The target was the N-terminal domain of a Clostridium protein annotated as related to the type II secretion protein GspE. The site ran from a lysine-rich loop near its N terminus, across a leucine-lined surface, to a short helix with exposed hydrophobic side chains. The binder was a helical miniprotein of 91 residues.

Target sequence: MNKFNKKRLGDLLVESGKITENQLTKELERQRITGIKLGELLVKDNILTEDDIIDVLEYQLGVQRVYLDMIRLDKKAVRSIPQNLAEKYTLIAIGYDEDKIKVAMVDPLNVFAIDDVYISTGKQVIPFIESKASIKAAIDKYYSSENVEKAAEELSK

Starting binder: LSEVLRRRKYSKRKLTKEEREKLEYFIQQNMIRYFFNMGPRPDFDKEKVRKDIEDILSEILDHLGLDLSDEVIEIFEEYLEDFFEFIRNSN

Predicted structure:
Amino acid sequence: MNKFNKKRLGDLLVESGKITENQLTKELERQRITGIKLGELLVKDNILTEDDIIDVLEYQLGVQRVYLDMIRLDKKAVRSIPQNLAEKYTLIAIGYDEDKIKVAMVDPLNVFAIDDVYISTGKQVIPFIESKASIKAAIDKYYSSENVEKAAEELSK
Amino acid sequence: LSEVLRRRKYSKRKLTKEEREKLEYFIQQNMIRYFFNMGPRPDFDKEKVRKDIEDILSEILDHLGLDLSDEVIEIFEEYLEDFFEFIRNSN
């Protein structure tokens, strides 16, 4: 049925050769005990890197990865999303594409996050994927940069 | 229904077309997300999955500002039946 045509992350990891069936079975049992998402657990257990997980998510979700440390974000787009919302969902705006907003997200499947960004900005979201660490670093950099810009302006007067 | 859903305010109001479309979209997308992150493939715990999805429905209703109703329950049960079939066919 077309309602549910996505595969599970574990299945995709085995199919791509990233992990074995035995590794998947063991990690699923740890997931049952811990309640931690499978991808996070595989990274925490040093079985896969976060990049390995992101590669699979790009393919399965059809979302493009963005490398936040290699680009300059559109500060107007960033500021259109309140910092508390960016922190709540671990996301940050990249820029605009016509009447849509490009957003780097740790979880592009989180429809609550996408809808809250739409409510906040009035713009439909084009989701991109990036690592949790990179998004958190970008949040720290760009939401504090307004204060730095204001301070620099004061000094240059 | 789970205790989380039973505690919710109950309404006999019918959903508007827009409300129904949003509800179905959120149910479907959250089921896709749940499946993507789902635990053990063989012999999945149907009661645990139902409870988890019912908790998610409560979260959806809060997000959308909707009350529980016969219409909401009917929509949810239809999607849940399809979801269980989908999980079973994916194992």

Every structure and outcome described here came from computer prediction, and none from laboratory measurement.

In the starting model, the binder's helix 2 spanned the site, from the target's K3 and F4, past L9 and L109, to V111 and F112. Binder helix 3 also met F112, while helix 4 lay along the target's N-terminal loop.

The first mutant was Y79F, in helix 4, where the binder's tyrosine rested against the target's K3. The predicted effect was neutral, and the starting design remained the running best. The phenylalanine only grazed the target's F4. Since the loss of both the hydroxyl and the K3 contact made little difference, the tyrosine had probably contributed little.

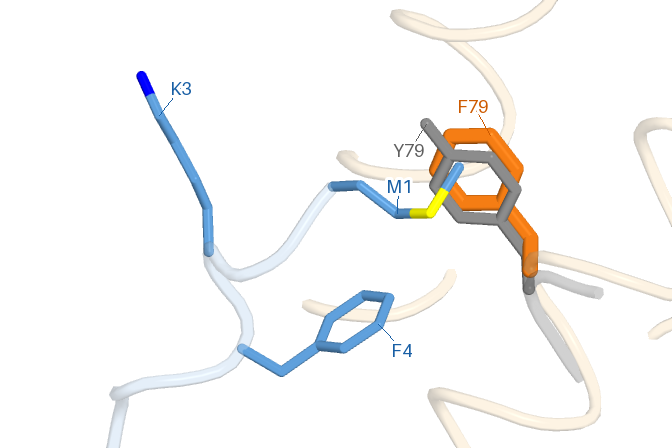
The close-up shows Y79F with the old side chain in gray, the new one in orange and the target's M1, K3 and F4 in blue. In every panel, a dashed line is a polar contact in that particular model; the discussion ignores those that don't recur across predictions.

Y79W replaced the same tyrosine, beside target K3, with a larger ring system. This mutant came out ahead in the prediction and became the running best. The tryptophan lay against both K3 and F4, suggesting that the indole could span the lysine's hydrocarbon stem and the neighboring ring, as neither smaller aromatic had. Elsewhere, binder P40 gained contact with target L24, while binder Q28 and F36 eased away from target K3 and Q60, respectively.

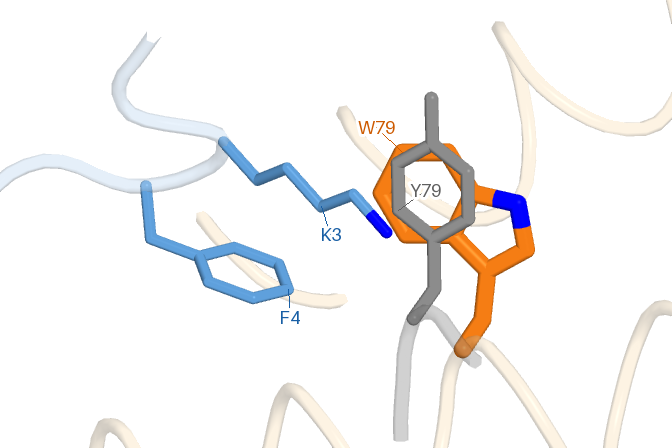
Y79W is shown with the target's K3 and F4.

F36W changed a helix 2 residue that nestled among the target's K7, R8, L9, L57 and L109 and made a backbone-to-backbone hydrogen bond with L9. The predicted effect was negative. The tryptophan kept that bond and most of those neighbors, reaching L12 and Q60 but leaving K7, and binder P40 lost touch with target D11. The leucine-lined pocket may have been too snug to take an indole without shifting the nearby backbone.

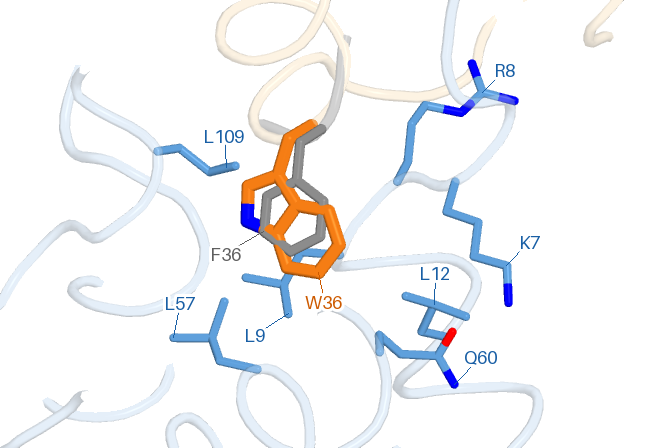
F36W is shown among the target's K7, R8, L9, L12, L57, Q60 and L109.

In helix 4, F86L altered a ring that lay along the target's F4, N5 and K6. It came out behind the running best in the prediction. The leucine still met F4 and K6 but no longer N5, so a broad, flat side chain probably covered this stretch of loop better than a smaller, branched one.

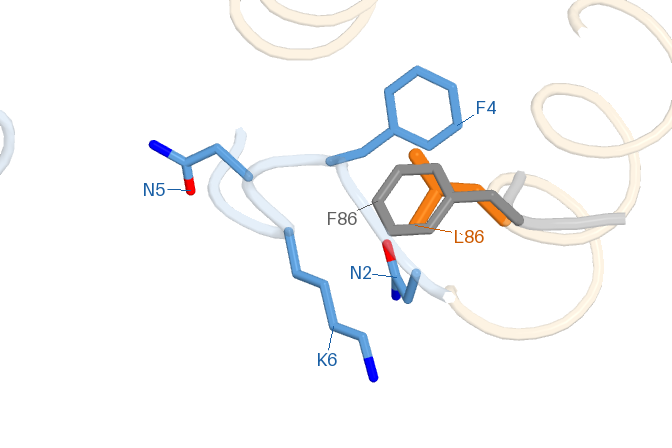
F86L appears beside the target's N2, F4, N5 and K6.

At the other end of the site, the binder's F26 in helix 2 sat against the target's V111, F112 and D115. With F26W, the predicted effect was strongly negative. The tryptophan touched the same residues, so the contacts did not explain the drop, although its extra bulk may have disturbed the fit between the helices.

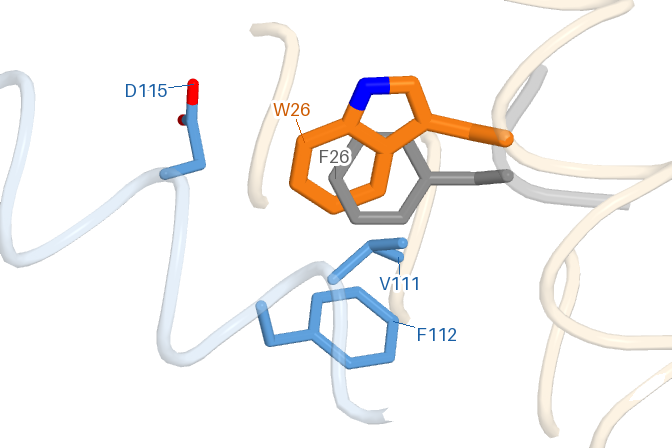
F26W is shown with the target's V111, F112 and D115.

S90D placed an acid in the binder's C-terminal loop, where the serine's backbone had been hydrogen bonded to the target's R8. In the prediction, the mutant fell behind. The hydrogen bond was gone, and the aspartate sat close to the target's D11 without pairing with R8. Repulsion between the acids was a likely cause, along with the lost bond.

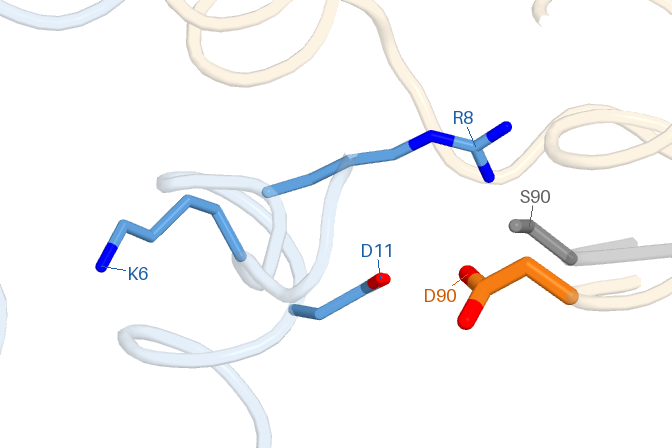
S90D is drawn with the target's K6, R8 and D11.

R33V changed a helix 2 arginine that formed a salt bridge with the target's D107 and leaned on L109 and N110, while lying near the like-charged K37. The predicted effect was negative. The valine made only faint contact with L109. Binder F36 gained target L61, and binder P40 lost target D11. The salt bridge and the long side chain's packing apparently mattered more than any relief from repulsion by K37.

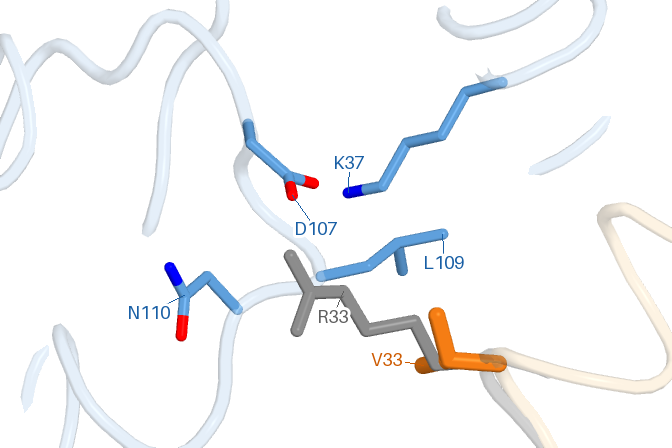
R33V is shown with the target's K37, D107, L109 and N110.

D82K reversed the charge of a helix 4 residue that had been in a salt bridge with the target's K3. This mutant came out behind in the prediction. The new lysine faced K3 with the same charge, so an attraction had probably become a repulsion. Binder R41 picked up salt bridges with target D11 and E21, which evidently did not compensate, and binder P40 moved off target L24.

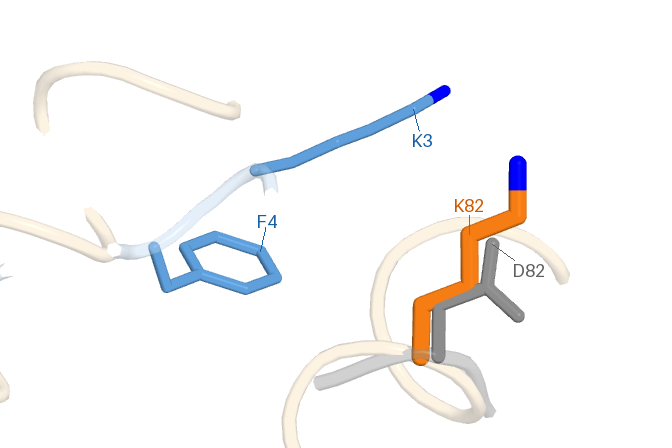
D82K appears next to the target's K3 and F4.

F26N put a small polar side chain in place of the ring that met the target's V111, F112 and D115. The prediction left it far behind the running best. The asparagine scarcely reached any of them, and binder N30 lost its contact with F112 as well. Taken with F26W, this suggested that the patch needed a hydrophobic partner of about phenylalanine's size and shape.

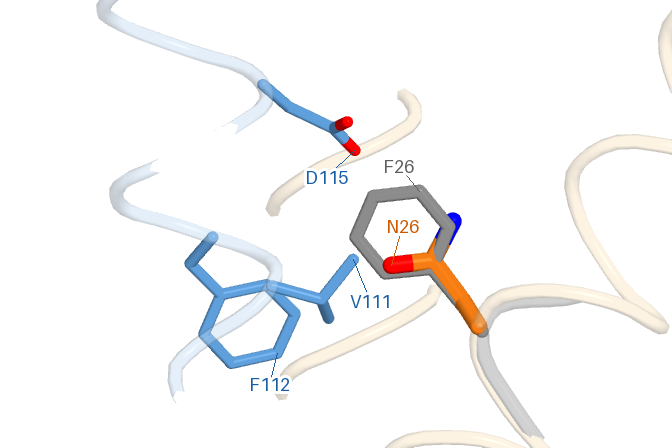
F26N is shown facing the target's V111, F112 and D115.

R33Q substituted a neutral amide for the arginine that paired with the target's D107 and lay over L109 and N110. Its predicted effect was large and negative. The glutamine hydrogen bonded to D107 but gave up the packing, and other contacts lapsed too: binder F35 with target K6, binder F36 with target L109, and binder P40 with target D11. A neutral hydrogen bond thus seemed a poor substitute for arginine's charge and reach. The wider loosening might explain why this mutant lost more ground than R33V.

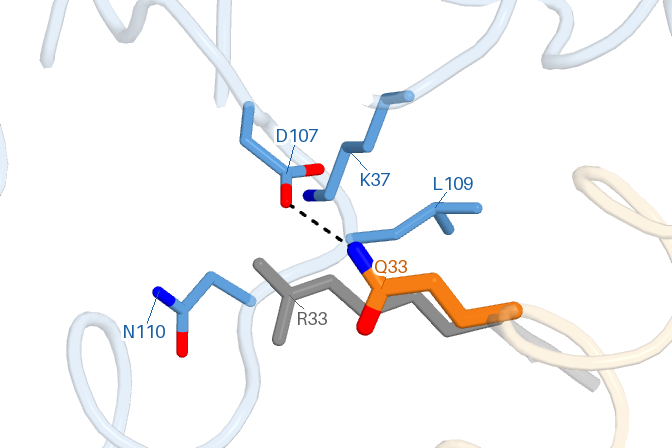
R33Q is drawn with the target's K37, D107, L109 and N110.

R41I lay in the loop after helix 2, where the running best held the binder's arginine against the target's R32, a like charge. The mutant came out about level in the prediction, and the change was not kept. The isoleucine just brushed R32, and binder P40 lost contact with target D11. Relief from repulsion may have offset the lost packing. The arginine's partners also varied between models, hinting that it had no firm seat.

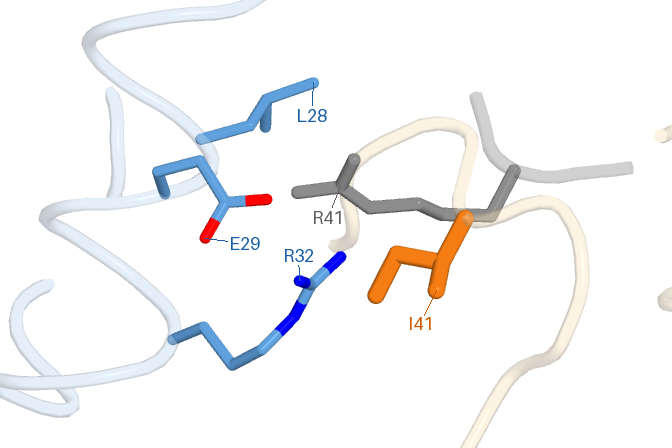
R41I is shown near the target's L28, E29 and R32.

N37H changed a residue near the end of helix 2 whose only contact in the running best was a backbone hydrogen bond to the target's Q31. The predicted effect was positive, and Y79W/N37H became the running best. The histidine kept that bond, settled against the target's K37 and D107, hydrogen bonded to D107 and made a backbone-to-backbone bond with target L38. Its binder neighbor M38 gained contact with target Q31, G35 and K37, while binder P40 left target D11 and L24, and binder S90 lost its backbone bond to target R8. A longer polar side chain able to reach D107 seemed to seat this end of the helix more closely.

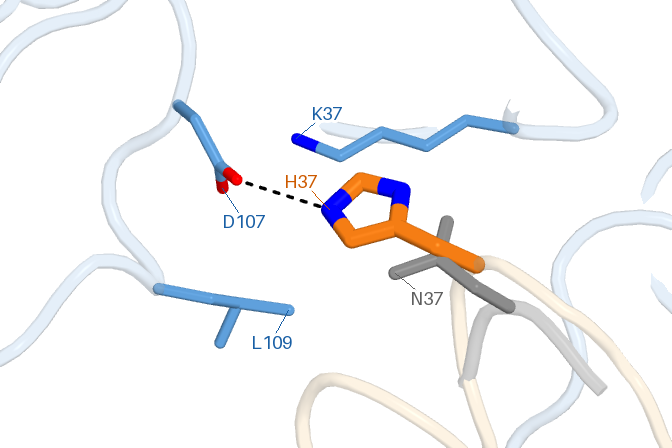
N37H appears with the target's K37, D107 and L109.

N30M changed a helix 2 asparagine that touched the target's F112. It came out behind in the prediction. The methionine met V111 as well as F112, and the contacts offered no clear reason for the setback. Extra hydrophobic contact on this patch was evidently no guarantee of a predicted gain.

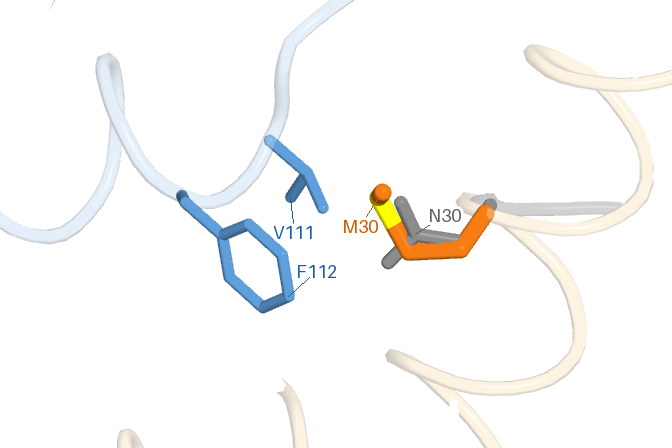
N30M is shown with the target's V111 and F112.

H37Q replaced the binder histidine that lay against the target's K37 and D107 and was hydrogen bonded to Q31, L38 and D107. The predicted effect was negligible, so histidine stayed. The glutamine preserved the K37 contact and the bonds to L38 and D107, though not the one to Q31. Binder M38 and K48 lost touch with target G35 and R32, respectively. The interactions that histidine and glutamine shared therefore looked more important than the ring itself.

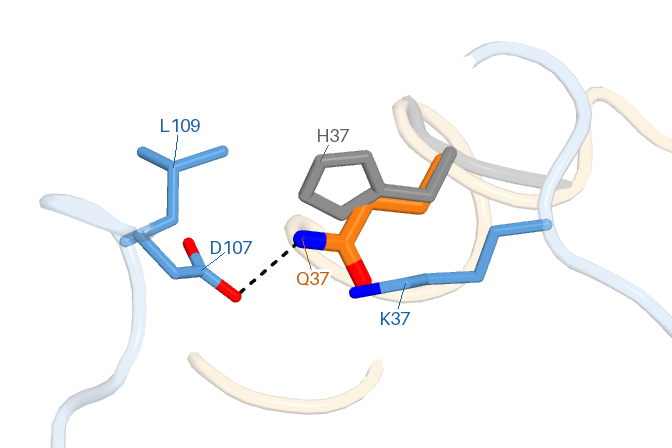
H37Q is drawn with the target's K37, D107 and L109.

N91F changed the binder's C-terminal residue, which in the running best made only glancing contact with the target's R8. The prediction put it neither ahead nor behind, and it was not carried forward. The phenylalanine merely skimmed R8 and D11, and this charged edge probably offered a ring nowhere to bury itself.

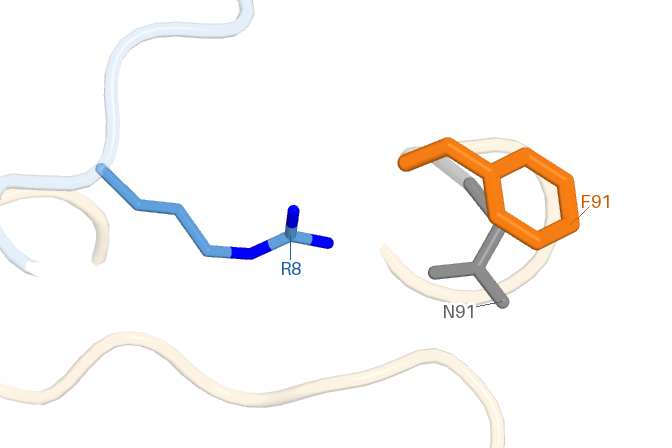
N91F is shown beside the target's R8.

The best design overall was Y79W/N37H. It came out far ahead of the starting binder in the prediction, and its interface was modelled with confidence.

Final binder: LSEVLRRRKYSKRKLTKEEREKLEYFIQQNMIRYFFHMGPRPDFDKEKVRKDIEDILSEILDHLGLDLSDEVIEIFEEWLEDFFEFIRNSN

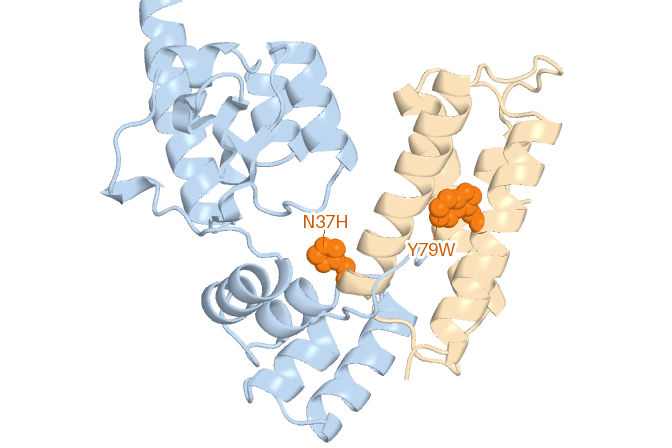
The whole final complex is shown with the target in pale blue, the binder in pale orange and the side chains changed from the start as orange spheres.

For this target, the predictions favored well-fitted aromatic side chains on three patches. Binder position 26 needed phenylalanine against the target's V111 and F112, and position 36 preferred phenylalanine in the pocket formed by L9, L57 and L109. Along the target's N-terminal loop, tryptophan did best at position 79 over K3 and F4, as did phenylalanine at position 86 along F4 to K6. Around these patches, the predictions favored arginine at binder position 33 and histidine or glutamine at position 37, both engaging the target's D107, and aspartate at position 82 opposite K3.

They counted against tryptophan at binder positions 26 and 36, a small polar residue at 26, leucine at 86, methionine at 30 and shorter, uncharged side chains at 33. Like charges placed beside the target's K3 or D11 were also disfavored. Binder positions 41 and 91 each accepted a hydrophobic substitute, but with no predicted gain in binding.